# Substitutions in a minibinder against a bacterial DUF3768 domain-containing protein

Target, the DUF3768 domain-containing protein: MIDDVERRATIARLNDHLRCTGEDGWILLSAGVAGLPIATKDAVISAIRHFADFNDDNDPHGEHDCALLTVGNIQIIWKIDYYPRDRSAEDADPADPSTIKRVMTIMLGEEY

Starting binder, 80 residues: DWKYLGHLNMDDEQFDEMEEFFAGNDEDAYEILKELREVLKKGDPNRREIIKSLIERLKDNKDEYAPLMKHILEGILAEL

The predicted pose of the binder on its target:
Amino acid sequence: MIDDVERRATIARLNDHLRCTGEDGWILLSAGVAGLPIATKDAVISAIRHFADFNDDNDPHGEHDCALLTVGNIQIIWKIDYYPRDRSAEDADPADPSTIKRVMTIMLGEEY
Amino acid sequence: DWKYLGHLNMDDEQFDEMEEFFAGNDEDAYEILKELREVLKKGDPNRREIIKSLIERLKDNKDEYAPLMKHILEGILAEL
């Protein structure tokens, strides 16, 4: 029932909410990111929270679900994936948070 | 700020949520998660080797949710 534009805007809003606030989903650090010095790890987290450079080249569907950025000399990628809460229901819909778990993974660019 | 998963100091609420999710979706990963919880709760001196073995057990799990458990275990191992 939601058209594609409205659906993508809803998905982007839900993804932004997790990325900016850490709420309503899970956040995981890759081994490489988890092992960074604490000050560097804090800088990475802050850069992801404040990321705003979505455009047609890096986010062609407007869903705000992944991006590449550089923090100091470190290339970082973050990505939000959607895991069905009940696979047997066959109702998984990223625009409906009752159907999926949002999981953001933060990785070094070299780990991707 | 954020609370994230895959670190040494995950609290009981985080473990309860993960266990509930995996129990409905990947029983093998759920059993691995229960072992992890006990190992960390005990402060087992062999926890690094135990976590490596849990990662090894996960390699044969082809469920689409297995990579999620792998990230959790690898994140913890990286802090040890």

The site centres on a target strand running from W26 to L29. The binder's N-terminal loop pairs with this strand and places its W2 in a neighbouring pocket. Binder helices 1 and 4 cover target W26 and L28 and reach toward target Y83, R87 and K101. All structures and outcomes described here are computed predictions, not measurements. Each mutant is made from the best design so far, and every substitution is in the binder.

## 1. L5F/I72V

Binder L5 lies against target W26 and L28 and forms a backbone hydrogen bond with target I27, while binder I72 touches L28. In the L5F/I72V mutant, the binder's predicted hold on the target is about the same. F5 keeps the leucine's contacts, and the shorter V72 only grazes L28. Backbone pairing needs no particular side chain, which may help position 5 accept a ring.

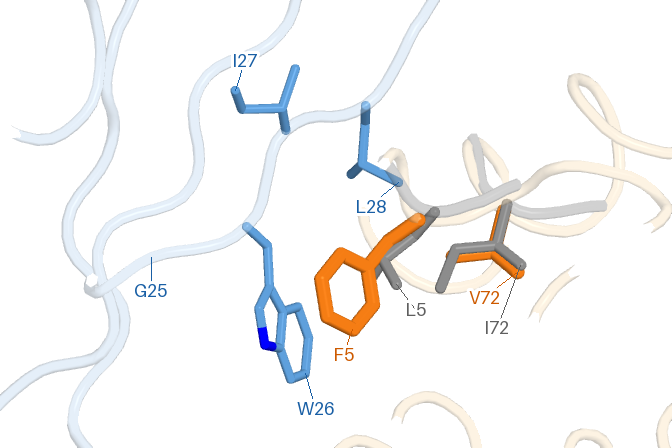
L5F/I72V near target W26, I27 and L28, with old side chains gray, new ones orange and target residues blue. Throughout, dashed lines are the polar contacts of just the one model drawn; a bond that most other predictions lack is treated as absent in the text.

## 2. Y4E/L5Y

Binder Y4 rests on target I27 and L29, and binder L5 on W26 and L28. The predicted verdict on Y4E/L5Y is essentially unchanged binding. E4 still meets L29, and Y5 keeps W26 and the backbone bond. A new salt bridge from binder E79 to target K41 may offset the reduced packing.

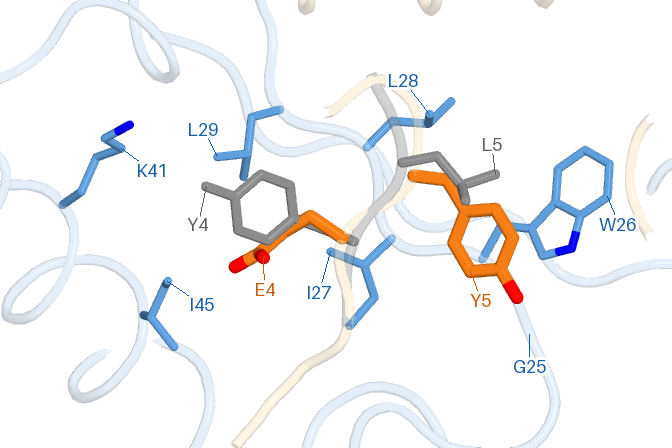
Y4E/L5Y with target W26 to L29, K41 and I45.

## 3. D63F/E79Q

Binder D63 forms a salt bridge with target R87, while binder E79 just reaches target K41. Against the best design so far, D63F/E79Q is a predicted tie. F63 makes no lasting target contact, and Q79 settles against target A34. The charge pair with R87 therefore appears dispensable.

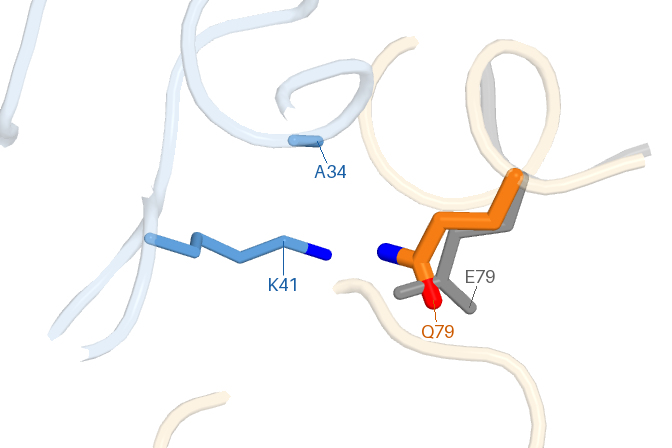
E79Q with target A34 and K41.

## 4. N25D/Y65Q

Binder N25 hydrogen-bonds with target R85 and R87. Binder Y65 lies against target Y83, P84 and R87 and bonds to the P84 backbone. N25D/Y65Q is predicted to bind on a par with the best design so far. D25 only brushes R87, and Q65 retains packing with R87 alone. Binder E79 gains a salt bridge to target K41, but the contacts do not clearly explain why the losses cost so little.

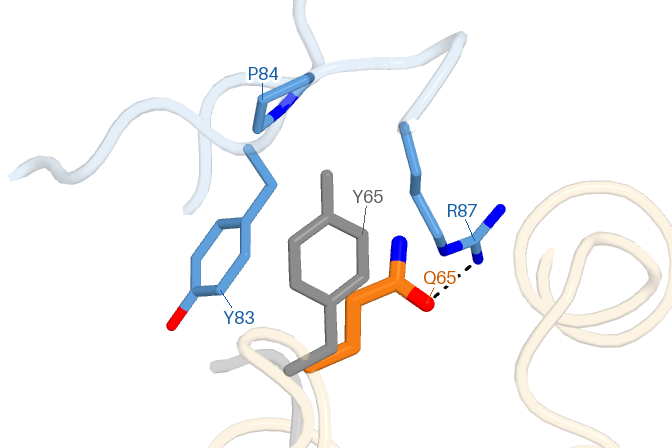
Y65Q with target Y83, P84 and R87.

## 5. W2H/N25D

Binder W2 fills the pocket formed by target R19, T21, G22, I27, I45, I48, R49, M104 and I106, and binder N25 bonds to target R85 and R87. By prediction, W2H/N25D is likely a wash. H2 keeps only a faint contact with I45, while D25 forms a salt bridge with R87. New contacts from binder Y4 to target I45 and binder E79 to target K41 may help compensate for the vacated pocket.

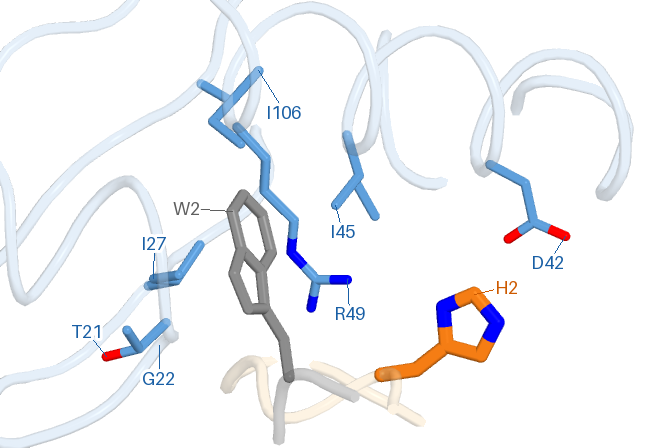
W2H with target T21, G22, I27, I45, R49 and I106.

## 6. L5V/L68G

Binder L5 touches target W26 and L28, and binder L68, on helix 4, sits among target W26, L28, Y83 and V103. With L5V/L68G in the binder, the target is expected to find it a looser partner. V5 preserves the leucine's contacts, but G68 scarcely reaches L28 and Y83. Glycine is the likelier cause, since it removes a hydrophobic side chain and tends to destabilize helices.

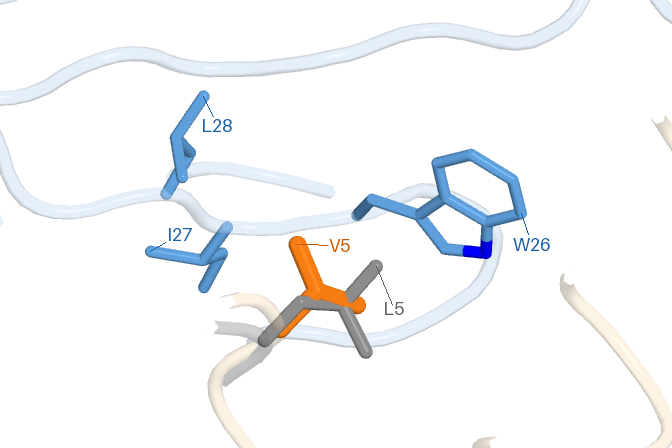
L5V with target W26, I27 and L28.

## 7. L5S/F21R

Binder L5 and F21 both touch target W26, with L5 also on target L28 and F21 on target K101. In the L5S/F21R mutant, the binder's predicted hold is far weaker. S5 keeps only the backbone bond, and R21 leaves W26 to skim target P84, R85 and D86. Binder N25, D63 and Y65 also lose contacts with target R87. Stripping hydrophobic cover from W26 probably matters, although neither substitution is isolated.

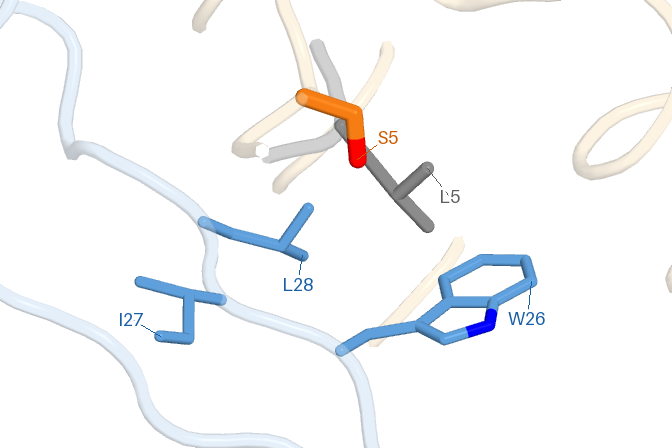
L5S with target W26, I27 and L28.

## 8. Y4R/F21Y

Binder Y4 contacts target I27 and L29, and binder F21 contacts target W26 and K101. The computed verdict on Y4R/F21Y is little change in binding. R4 keeps the same packing but approaches the like charge of target K41. Y21 stays on W26, trades K101 for target R85 and hydrogen-bonds to the target P84 backbone. Keeping a ring against W26 plausibly preserves the fit.

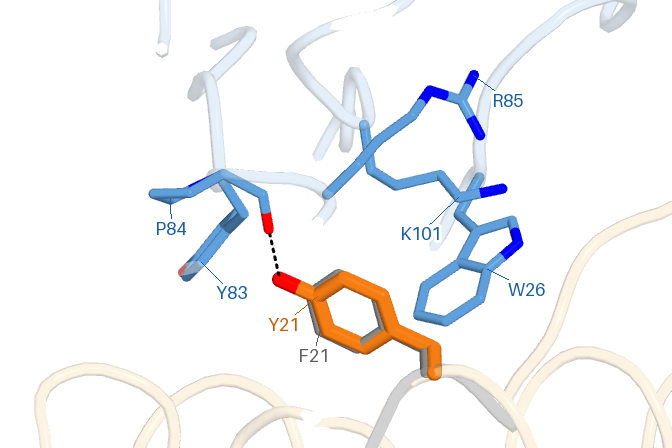
F21Y with target W26, Y83, P84, R85 and K101.

## 9. D1Q/G75V

Binder D1 forms a salt bridge with target R49, and binder G75 lies just within reach of target A34. In predicted binding, D1Q/G75V ties with the best design so far. Q1 gives up the salt bridge, V75 meets target S30, and binder H71 bonds to the target L29 backbone. These changes may cancel, or each may be minor.

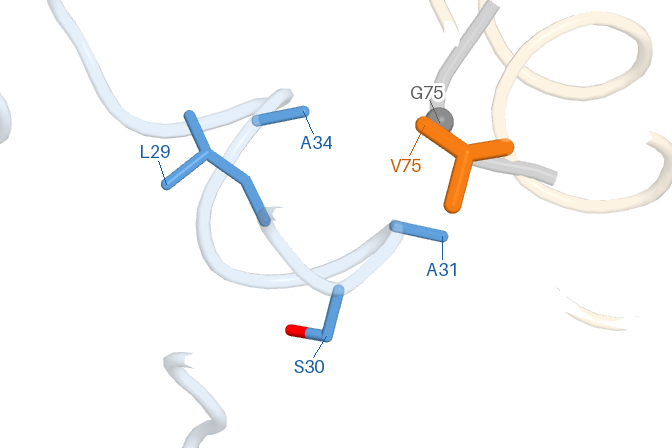
G75V with target L29, S30, A31 and A34.

## 10. E17F/D63W

Binder E17 lies against target W26, hydrogen-bonds to it and pairs with the charge of target K101. Binder D63 pairs with target R87. E17F/D63W is predicted to bind far more loosely than the best design so far. F17 hardly reaches W26, and W63 has no stable target contact. Because D63F was tolerated in mutant 3, suspicion falls on F17, a bulky ring that cannot replace the acid's polar bonds, though W63 may contribute.

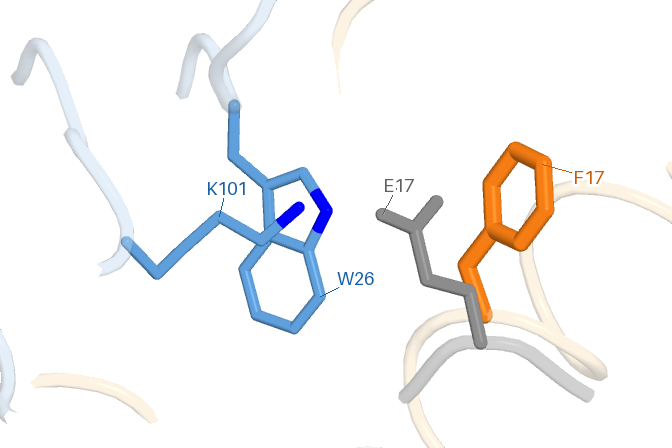
E17F with target W26 and K101.

## 11. L5Y/F21Y

Binder L5 and F21 flank target W26 and touch target L28 and K101, respectively. L5Y/F21Y is likely a wash in modelled binding. Both tyrosines retain these contacts. Y21 also reaches target R85 and bonds to the target P84 backbone, while binder Y65 loses its own bond there, suggesting an exchange with no net gain.

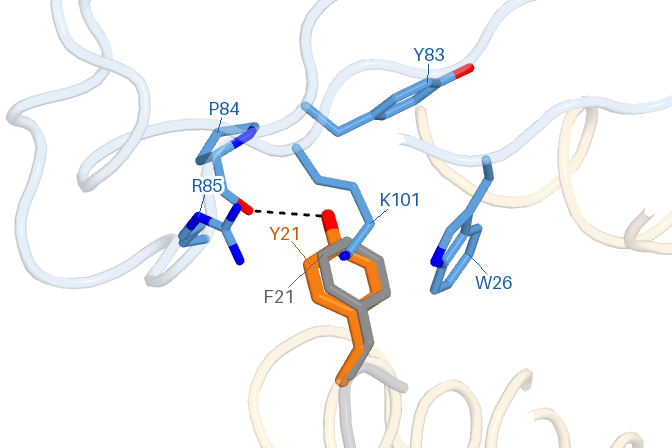
F21Y beside target W26, Y83, P84, R85 and K101.

## 12. E17Y/Y65S

Binder E17 engages target W26 and K101, and binder Y65 covers target Y83, P84 and R87. If E17Y/Y65S is introduced, the target is predicted to find the binder a looser partner. Y17 touches W26 and hydrogen-bonds to K101, but the bond to W26 and the salt bridge are gone. S65 only bonds to R87. Since mutant 4 tolerated losing the Y65 ring, an aromatic residue at position 17 is again suspect, although the small serine may share the blame.

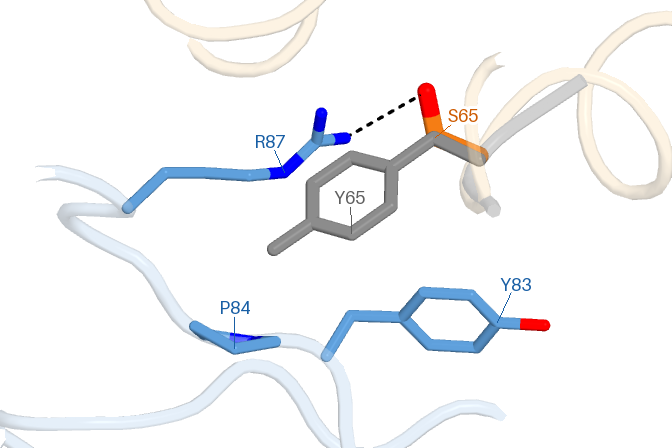
Y65S with target Y83, P84 and R87.

## 13. W2F/Y4V

Binder W2 occupies the target pocket, and binder Y4 rests on target I27 and L29. In the W2F/Y4V mutant, the modelled hold on the target is about unchanged. F2 remains in the pocket without reaching target I48, M104 or I106, and V4 keeps the tyrosine's partners. Smaller hydrophobic side chains seem sufficient at both positions. The starting sequence is still the best design so far.

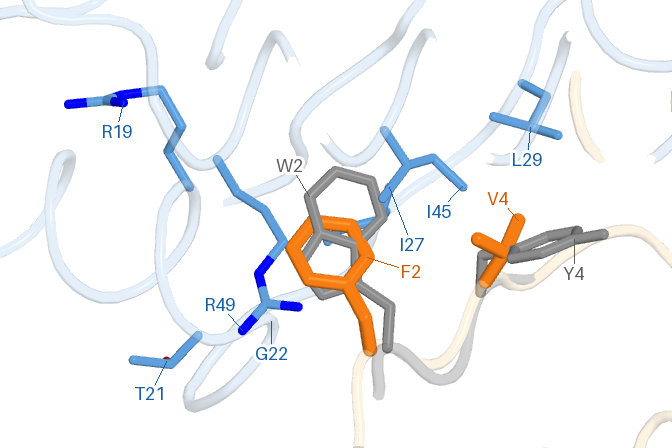
W2F/Y4V with target R19, T21, G22, I27, L29, I45 and R49.

## 14. L5V/G75A

Binder L5 pairs with target I27 and touches W26 and L28, while binder G75 grazes target A34. The predicted verdict on L5V/G75A is improved binding, and both substitutions are carried forward. V5 keeps the strand contacts, and A75 lightly touches target L28, L29, A31 and A34. Binder W2 and N25 gain bonds to the backbones of target T21 and R87, respectively, while binder W2 and L68 lose some packing. Valine favors an extended backbone and alanine a helix, so either may steady the bound shape.

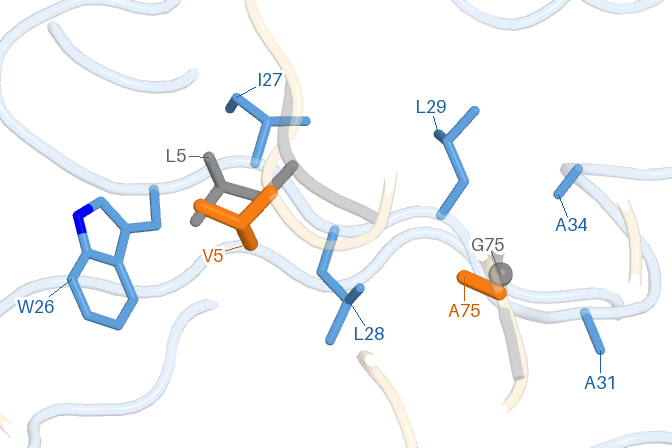
L5V/G75A with target W26 to L29, A31 and A34.

## 15. F21G/I72W

Binder F21 now lies against target W26, Y83 and K101, and binder I72 against target L28. Comparing F21G/I72W with the best design so far, predicted binding strongly favors the latter. G21 loses that packing, and binder F22 also comes off W26, whereas W72 still touches L28. As in mutant 7, losing the ring at position 21 is the likely cause, though strain from the bulky tryptophan is not excluded.

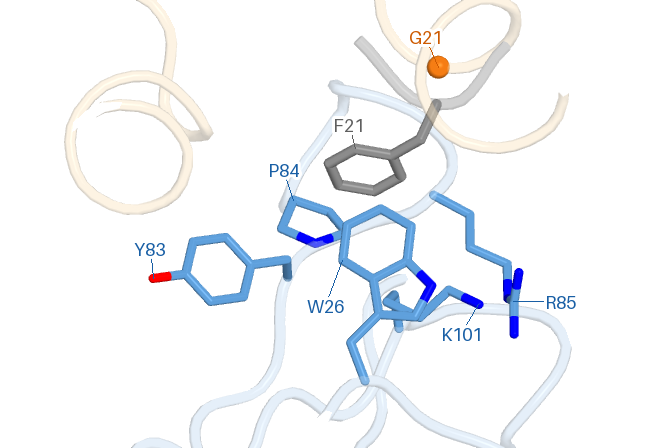
F21G with target W26, Y83, P84, R85 and K101.

## 16. Y4I/E17M

Binder Y4 touches target I27 and L29, and binder E17 bonds to target W26 and K101. Y4I/E17M is expected to bind about as well as the best design so far. I4 keeps the same partners, and M17 rests on W26 without the polar bonds. Their loss alone therefore seems unable to explain mutants 10 and 12. A flexible methionine may fit where a rigid ring does not.

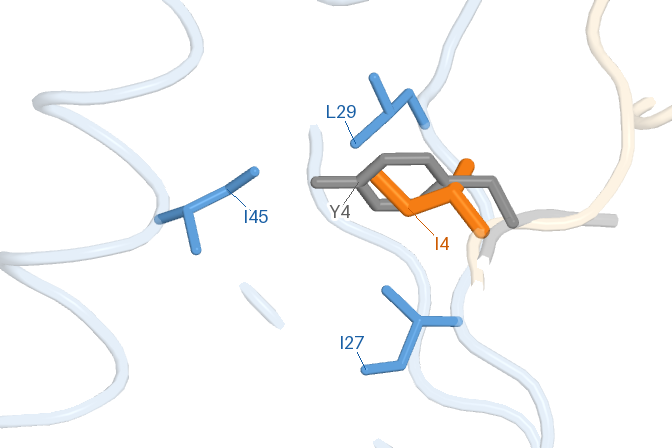
Y4I with target I27, L29 and I45.

## 17. W2Y/E17D

Binder W2 sits in the pocket, bonded to the target T21 backbone, and binder E17 engages target W26 and K101. By prediction, W2Y/E17D is likely an improvement, and both substitutions are kept. Y2 retains the pocket packing and bonds instead to the target R19 backbone. D17 preserves the glutamate's interactions. The hydroxyl may suit the pocket's polar backbone, and the shorter acid may give up less freedom on binding, but their contributions cannot be separated.

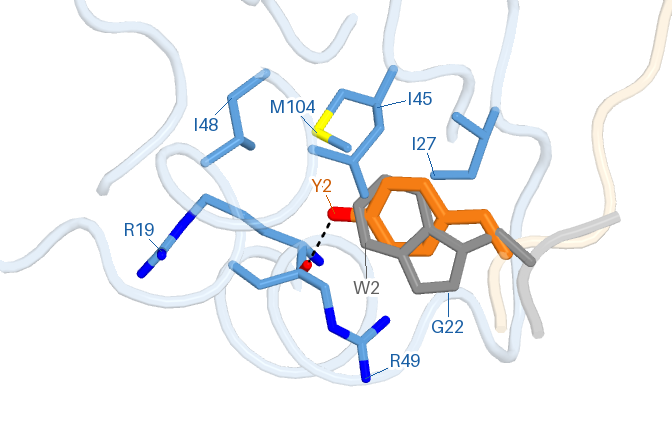
W2Y with target R19, G22, I27, I45, R49 and M104.

## 18. L33V/K42T

Binder L33 and K42 lie on helix 2 and make no persistent contact with the target. With L33V/K42T built in, the target is predicted to find the binder much the same partner. Neither V33 nor T42 engages the target, which probably explains the result, and neither is kept.

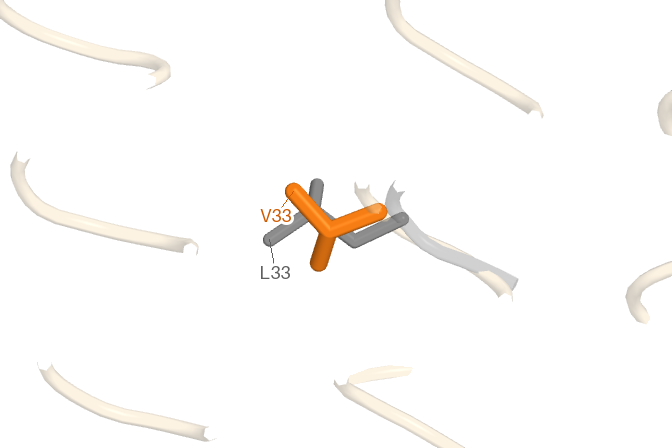
L33V, with no target residue close enough to be drawn.

## The final design

The best design overall carries W2Y/L5V/E17D/G75A. It is predicted to bind far better than the starting binder, and its interface is modelled with confidence.

Final binder: DYKYVGHLNMDDEQFDDMEEFFAGNDEDAYEILKELREVLKKGDPNRREIIKSLIERLKDNKDEYAPLMKHILEAILAEL

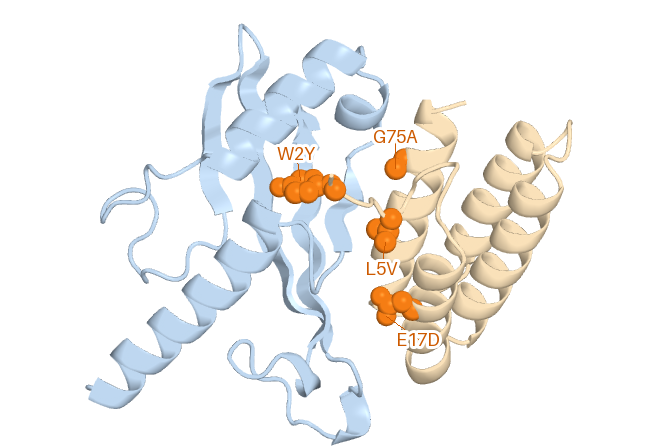
The final complex, with the target pale blue, the binder pale orange and side chains that differ from the start as orange spheres.

## What this target wants from a binder

The predictions chiefly favor hydrophobic cover around target W26, L28 and Y83. In the binder, this means phenylalanine or tyrosine at position 21, leucine at 68, and a nonpolar or aromatic residue at 5 whose backbone pairs with target I27. An acid at binder position 17 links target W26 and K101, with aspartate in the best design and methionine tolerated.

Tyrosine at binder position 2, valine at 5 and alanine at 75 each accompany a predicted gain. Binder positions 2 and 4 accept varied side chains, and the salt bridges from binder D1 and D63 appear optional.

Because the substitutions come in pairs, individual preferences remain inferences. Within that limit, the predictions favor avoiding glycine or arginine at binder position 21, aromatic rings at 17, glycine at 68, and possibly serine at 5 or 65.